Student: What is the target?

Tutor: It is a eukaryotic peptide-methionine (R)-S-oxide reductase, an enzyme that repairs oxidized methionine. The site spans a helical region, loops and strands near the C-terminus.

Student: Here is the target sequence: MSSCGGASSKLDKDPKQITKEEWKKVLTPEQFHITQEAGTEPKGTGKLDNFFKPGNYNCICCGIELFLSDNKFDSGCGWPAFDESVGNDKNIIRLEDNSYGYLRTEVRCKNCNAHLGHVFDDGPKNTTGQRYCINSCAIGFFPAPPKQDK

And here is the starting nanobody: QVQLVESGGGLVQAGGSLRLSCAASGNTYNSYFMGWYRQTPGSQRELVATIFMSPLIKAGNTNYVDSVKGRFTISGDNAKNTVYLQMSSLKPEDTAVYYCNLNPGFYGGEPENQYWGQGTQVTVSS

Computed backbone of the complex, before any changes:
């Protein structure tokens, strides 16, 4: 693609081109380990594990919408669980993961490539049959707007 | 304590334009969402637009309610902890109190933590 000599670029750095050194400056050590080093938070320690208030869940690194509270359920697994992503993986990439002799499906943010967790086929059969098992530290919760009192 | 100060509201004729600003003071979060909500008497507060604020991602992800797409543009300056809402092609239906919001998500606290301004009136006459 040739540039026609525009003044300054109107495009900021592509989130996928942000270096690990740059991410380290703005993420907490735990956020960095999870999202940039494909770590997993300890079972049952995430603030969003037993949390079911109405709202949206966005990527902690780039802020793109990933899950809705309507799809969150109590799986008992010790990590936040969702039965579907926004727009059926509109902002999620699935990758093969053979780390422990099991074939698992890793999920990452499509916009910035942050590691989020895994998706399994053992979810609620009365909805989607899927279970996205997501590190609480990889997502941010944004509450629904206040409702009018009656 | 984060405090939000809105400016730029007022009275404008249909088809006109306004620009709202909201500056956050006391903010210590590196990444967070800012946005605009609006409310008419007797109605729920409605999302208008949000933007992700980051020192690394200057054109942060935005979200708009369908009724304002193509007419309103949200933008942000993370270094100044400030968000702007450029409102064009205004309609009487856009008349409301507009509230600035800052939501740090999990970046600095409890999952439900968020901050609101006191609101600025926008009135669009027909």
């Amino acid at each position: 693609m040739s540039s026609c000599g525009g003044a300054s670029s109107k495009l900021d750095k592509d989130p996928k081109q942000i270096t690990k050194e740059e991410w380290k400056k703005v993420l907490t050590p735990e956020q960095f380990h999870i999202t940039q080093e494909a770590g997993t938070e300890p079972k049952g320690t995430g603030k969003l594990d037993n949390f079911f208030k109405p709202g949206n869940y966005n990527c902690i690194c780039c802020g793109i919408e990933l899950f809705l509270s309507d799809n969150k359920f109590d799986s008992g697994c010790g990590w936040p669980a969702f039965d579907e992503s926004v727009g059926n993986d509109k902002n999620i990439i699935r990758l093969e993961d053979n780390s422990y002799g099991y074939l698992r499906t890793e999920v990452r943010c499509k916009n910035c490539n942050a590691h989020l967790g895994h998706v399994f086929d053992d979810g609620p059969k009365n909805t989607t049959g899927q279970r996205y098992c997501i590190n609480s530290c990889a997502i941010g919760f944004f509450p629904a707007p206040p409702k009018q009192d009656k | 304590q984060v405090q939000l100060v809105e400016s730029g509201g007022g009275l404008v004729q249909a088809g006109g334009s306004l620009r709202l600003s909201c500056a956050a003071s006391g903010n210590t979060y590196n990444s967070y969402f800012m946005g605009w909500y609006r409310q008419t008497p007797g109605s729920q507060r409605e999302l208008v637009a949000t933007i992700f604020m980051s020192p690394l991602i200057k054109a942060g992800n935005t979200n708009y309610v369908d009724s304002v797409k193509g007419r309103f543009t949200i933008s942000g300056d993370n270094a100044k902890n400030t968000v702007y809402l450029q409102m064009s092609s205004l309609k009487p239906e856009d008349t409301a109190v507009y509230y600035c919001n800052l939501n740090p998500g999990f970046y600095g606290g409890e999952p439900e933590n968020q901050y609101w301004g006191q609101g600025t009136q926008v009135t669009v006459s027909s």

How do they meet?

Tutor: Numbering runs sequentially along each chain, with no antibody scheme. The binder's CDR2 lies against the target's Ile18, Trp23 and Cys62, while CDR3 reaches its Leu48, Phe51 and Phe141. All structures and outcomes here are model predictions, untested by experiment.

Student: Take L56F+N103D. Binder Leu56 nestles among target Ile18, Glu22, Trp23 and Val26, and Asn103 touches target Phe142. What happens?

Tutor: Computed binding goes down sharply, and no reliable pose emerges. A ring may crowd the leucine's niche, or a charge may sit badly beside Phe142.

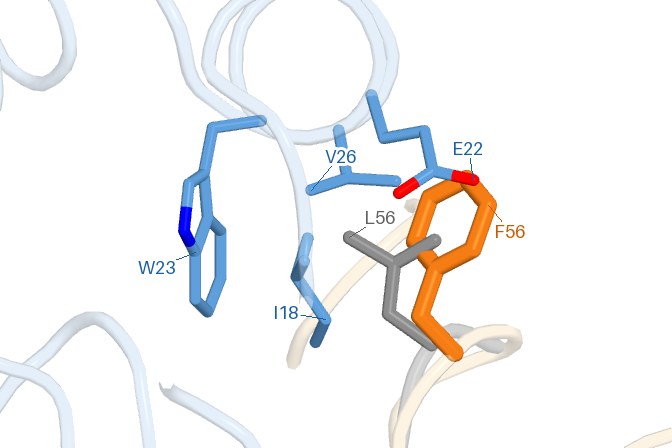
L56F beside target Ile18, Glu22, Trp23 and Val26, with the old side chain gray, the new one orange and target residues blue. These views use one predicted model apiece and draw its polar contacts as dashes; the discussion ignores those that don't recur across predictions.

Student: What about N30R+F52L? Binder Asn30 grazes target Lys25 and Val26, and Phe52 covers target Cys61, Cys62 and Gly63.

Tutor: The modelled interface deteriorates. Arg30 hydrogen-bonds to the Lys25 backbone, but Leu52 keeps only Cys62. The lost ring coverage may outweigh the new bond.

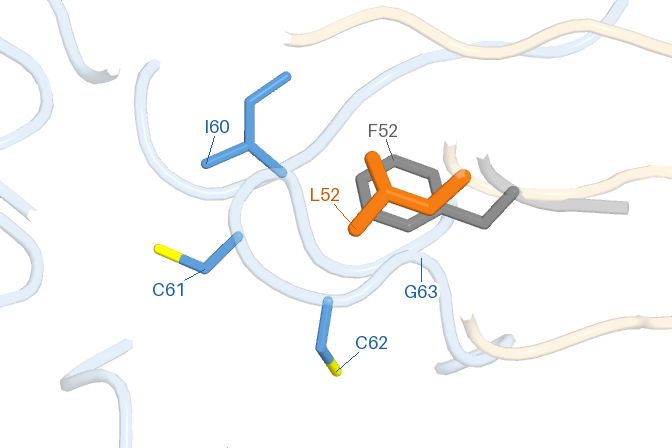
F52L with target Ile60, Cys61, Cys62 and Gly63.

Student: And G105L+Y107S? Binder Gly105 hardly reaches target Phe141, while Tyr107 leans on target Ile60 and hydrogen-bonds to its backbone.

Tutor: This mutant is more likely to bind, by the model, and becomes the best design so far. Leu105 meets target Ile60 and Gly140, while Ser107 only skims Gln31. Leucine plausibly takes over the nonpolar contact that tyrosine gives up, though neither mutation is tried alone.

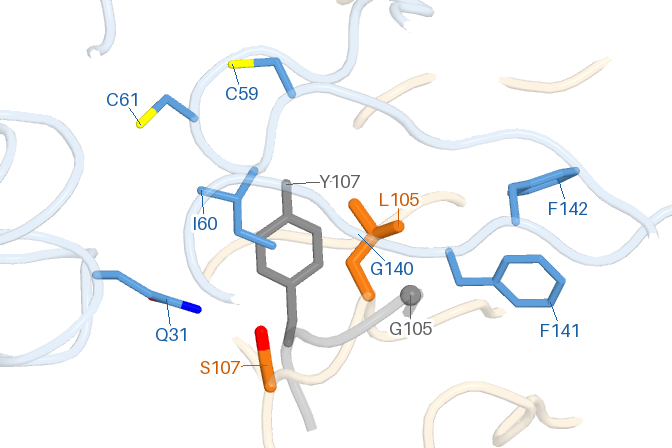
G105L and Y107S around target Gln31, Ile60, Gly140 and Phe141.

Student: On that design, how does P55S+F106Y fare? Binder Pro55 rests on target Val26, and Phe106 on target Lys47, Leu48, Ile139 and Gly140.

Tutor: The modelled interface deteriorates badly. Both new side chains make only glancing contact, and binder Glu112 loses target Phe51. Serine may loosen a turn that proline holds, or tyrosine's hydroxyl may suit this largely nonpolar spot poorly.

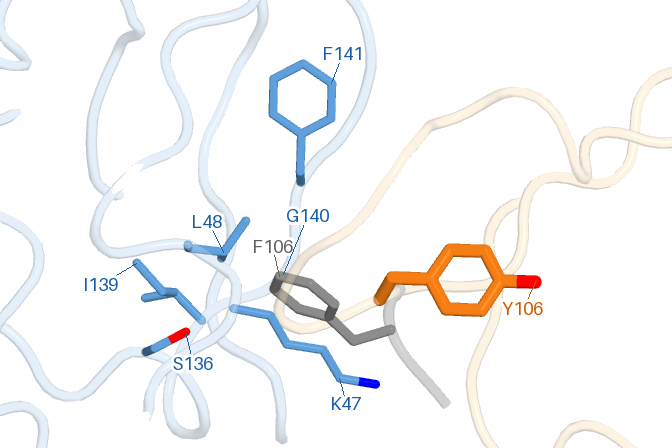
F106Y near target Lys47, Leu48, Ile139 and Gly140.

Student: Consider F33L+I57M+N103L. Binder Phe33 lies on target Asn58, Gly63 and Phe142, and Ile57 on Ile18 and Cys62. Binder Asn103 touches Phe142 and hydrogen-bonds to the target's Phe141 backbone.

Tutor: By the model it is far less likely to bind, with no dependable placement. All three mutations keep or add nonpolar character, so shape probably matters too, but the blame cannot be divided.

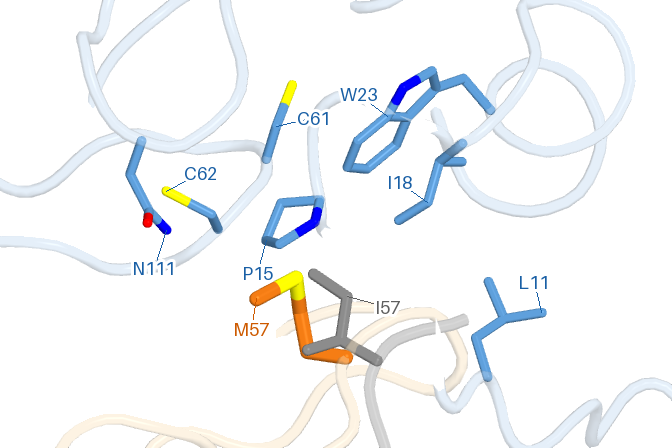
I57M with target Pro15, Ile18, Trp23 and Cys62.

Student: What of F106W+N113E? Binder Phe106 still sits by target Lys47, Leu48, Ile139 and Gly140, and Asn113 has no lasting target contact.

Tutor: Computed binding stays about level, so the pair is not kept. Trp106 meets target Gln31, Lys47, Ile60 and Cys137, with a backbone hydrogen bond to Gln31, while Glu113 stays free. The larger ring seems to trade one set of contacts for another.

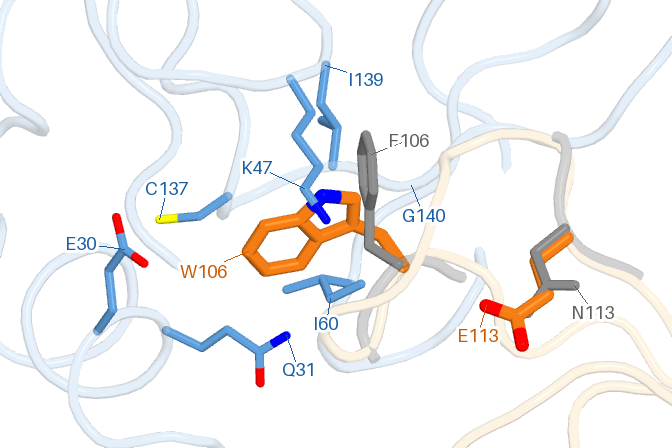
F106W and N113E, with target Gln31, Lys47, Ile60 and Cys137.

Student: And P55T+K58I? Binder Pro55 contacts target Val26, and Lys58 just brushes target Leu11.

Tutor: A steep drop in computed binding follows, and the pose is uncertain. Both mutants that replace Pro55 fare badly, which suggests its ring shapes CDR2, although each carries a second mutation.

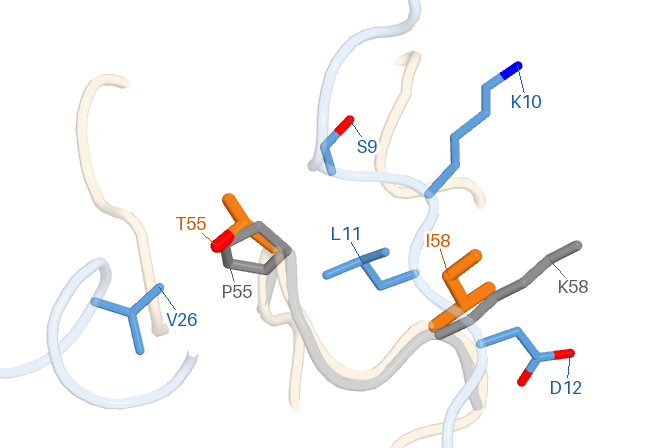
P55T and K58I near target Leu11, Asp12 and Val26.

Student: How about F33N+L56K+S107T? Binder Phe33 covers target Asn58, Gly63 and Phe142, Leu56 occupies the niche by target Trp23, and Ser107 skims target Gln31.

Tutor: The model finds it much less likely to bind and cannot settle on a pose. Putting polar or charged groups in place of two well-packed hydrophobic side chains is the probable cost.

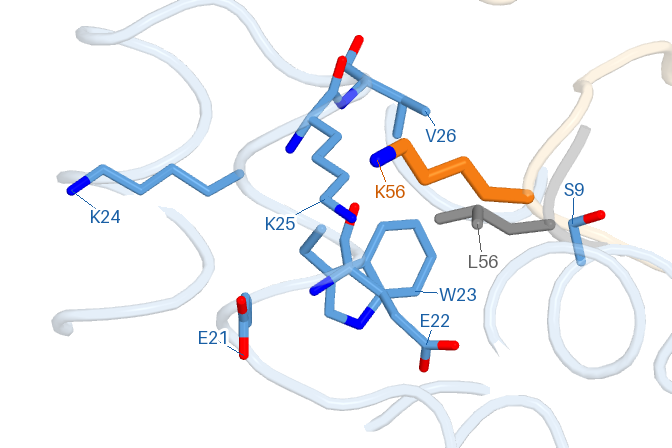
L56K, laid onto the earlier design's pose, by target Glu22, Trp23 and Val26.

Student: Then N103T+L105F? Binder Asn103 has its contacts with target Phe141 and Phe142, and Leu105 touches target Ile60 and Gly140.

Tutor: The modelled interface improves, making this the best design so far. Thr103 gives up the hydrogen bond but stays against Phe142. Phe105 adds target Asn58 and Cys59, and binder Glu110 gains Phe51 and Phe141, though binder Phe106 leaves Lys47 and Leu48. Threonine's methyl group and the broader ring could each help.

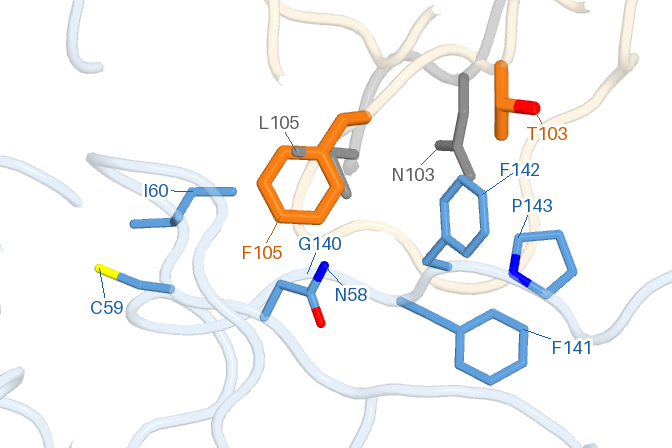
N103T and L105F with target Asn58, Cys59, Ile60, Gly140 and Phe142.

Student: From there, what does F105L+F106W+N113E do? Binder Phe105 spans target Asn58, Cys59, Ile60 and Gly140. Phe106 now only grazes Ile60, Gly140 and Phe141, and Asn113 remains free.

Tutor: Computed binding goes up, and this is now the best design so far. Leu105 contacts target Ile60 and Gly63, and Trp106 lies on target Thr28, Gln31 and Ile60. The backbone of binder residues 107 to 109 hydrogen-bonds to target Lys47, while Glu113 still has no steady partner. This design differs from the earlier F106W+N113E mutant only by Thr103, so threonine appears to help here, perhaps by letting CDR3 settle differently.

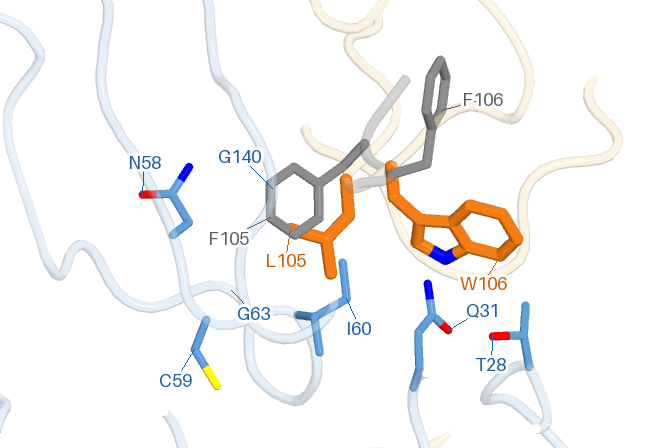
F105L and F106W with target Thr28, Gln31, Ile60 and Gly63.

Student: What about E112Y+Q114I? Binder Glu112 touches target Phe51, Phe141 and Pro143 and forms a salt bridge with Lys53. Gln114 also touches Pro143.

Tutor: It is less likely to bind, by the model. Both new residues keep Pro143, but Tyr112 loses Phe51 and the salt bridge, and binder Trp106 loses its three partners. The charge pair may help hold the whole loop.

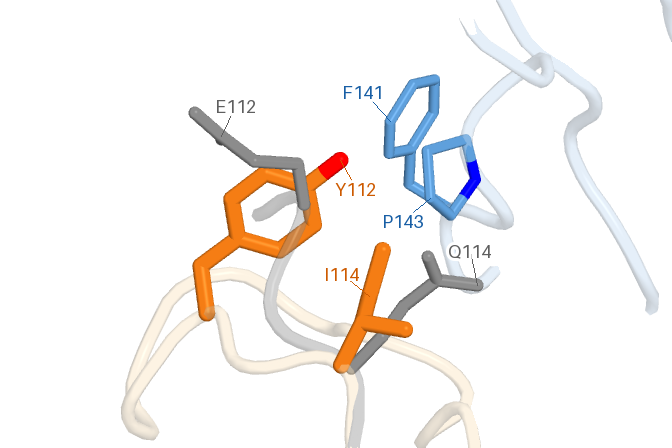
E112Y and Q114I by target Phe141 and Pro143, with the old binder laid onto the new pose.

Student: And F52P+K58R+L105F? Binder Phe52 sits on target Cys62 and Gly63, Lys58 on Leu11, and Leu105 on Ile60 and Gly63.

Tutor: Computed binding falls a long way, leaving no trustworthy pose. Phe105 is tolerated in an earlier design and arginine keeps lysine's charge, so suspicion falls on Pro52, which removes a ring and constrains the backbone.

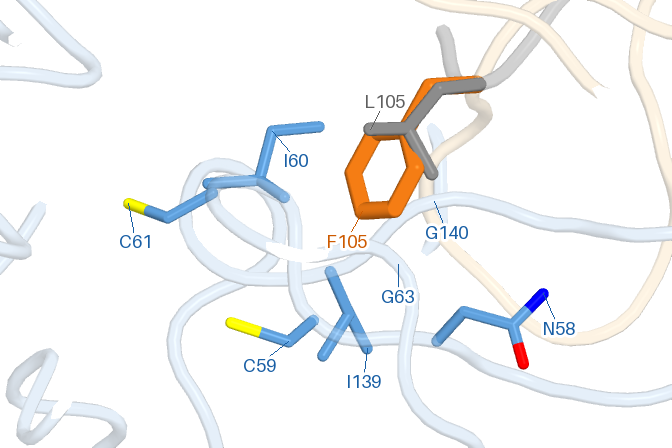
L105F, laid onto the earlier design's pose, near target Asn58, Ile60 and Gly63.

Student: How does N30D+T103D+L105G do? Binder Asn30 brushes target Val26, Thr103 contacts Phe142, and Leu105 contacts Ile60 and Gly63.

Tutor: The modelled interface deteriorates severely, and the binder's position is unresolved. Glycine strips away nonpolar contact, and aspartate again puts a charge by target Phe142. Either could be responsible.

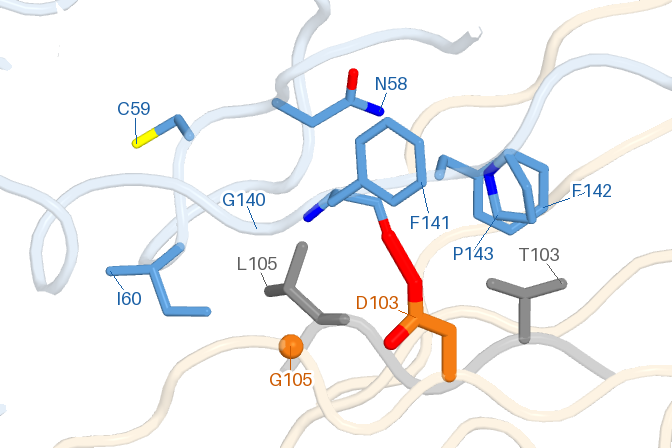
T103D and L105G with target Ile60, Gly140, Phe141 and Phe142.

Student: What happens with F33Y+K58E+L105I? Binder Phe33 lies on target Asn58, Gly63 and Phe142, Lys58 on Leu11, and Leu105 on Ile60 and Gly63.

Tutor: The model rates it far less likely to bind, and places it differently. Tyr33 meets target Tyr102, Leu103 and Arg104, Ile105 meets target Trp79 and Phe120, and Glu58 has no steady contact. These contacts belong to another pose, so they do not explain why the original is lost.

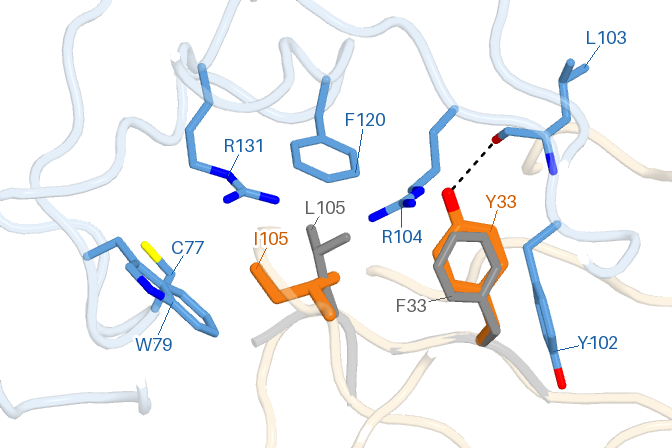
F33Y and L105I with target Trp79, Tyr102, Arg104 and Phe120, the old binder laid onto the new pose.

Student: And F33Y+K58N, starting from the same contacts for binder Phe33 and Lys58?

Tutor: Computed binding goes down heavily. Tyr33 hydrogen-bonds to target Asn58 and the Gly63 backbone, and the binder's new Asn58 touches target Asp12. Yet binder Trp106 loses target Thr28, Gln31 and Ile60. Accommodating the hydroxyl may displace CDR3, though losing the lysine could also matter.

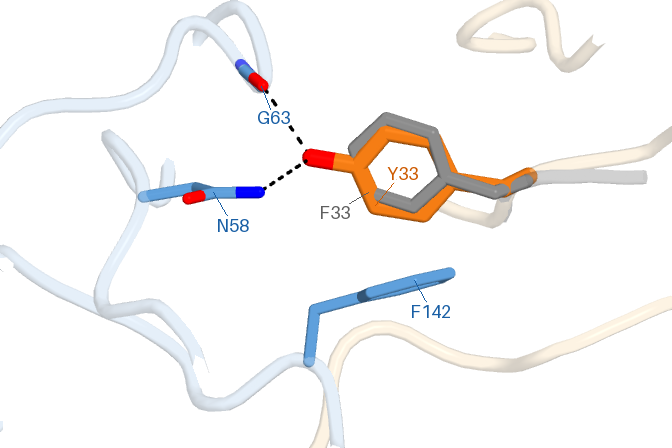
F33Y with target Asn58, Gly63 and Phe142.

Student: Which design is best overall?

Tutor: The one carrying N103T+G105L+F106W+Y107S+N113E relative to the start. By the model it is far more likely to bind, and its interface is predicted with confidence.

Its sequence is: QVQLVESGGGLVQAGGSLRLSCAASGNTYNSYFMGWYRQTPGSQRELVATIFMSPLIKAGNTNYVDSVKGRFTISGDNAKNTVYLQMSSLKPEDTAVYYCNLTPLWSGGEPEEQYWGQGTQVTVSS

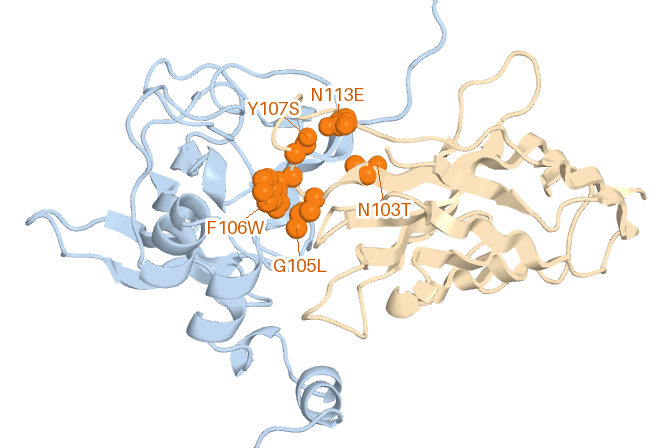
The final complex, with the target pale blue, the binder pale orange and side chains that differ from the start as orange spheres.

Student: So what does this target want from a binder?

Tutor: The predictions favor keeping binder Phe33 and Phe52 as plain aromatic rings around target Gly63, with Pro55, Leu56 and Ile57 fitting the nonpolar surface near target Ile18 and Val26.

In CDR3 they favor threonine at 103 against target Phe142, leucine or phenylalanine at 105 against Ile60, and, alongside Thr103 and Leu105, tryptophan at 106 toward Thr28 and Gln31. Small residues at 107 to 109 offer their backbone to target Lys47, and glutamate at 112 pairs with target Lys53.

They argue against charge at binder positions 56 and 103, replacing Phe33, Phe52 or Pro55, and gaining a hydrogen bond at the expense of packing. Since the mutations come in groups, these preferences are inferences.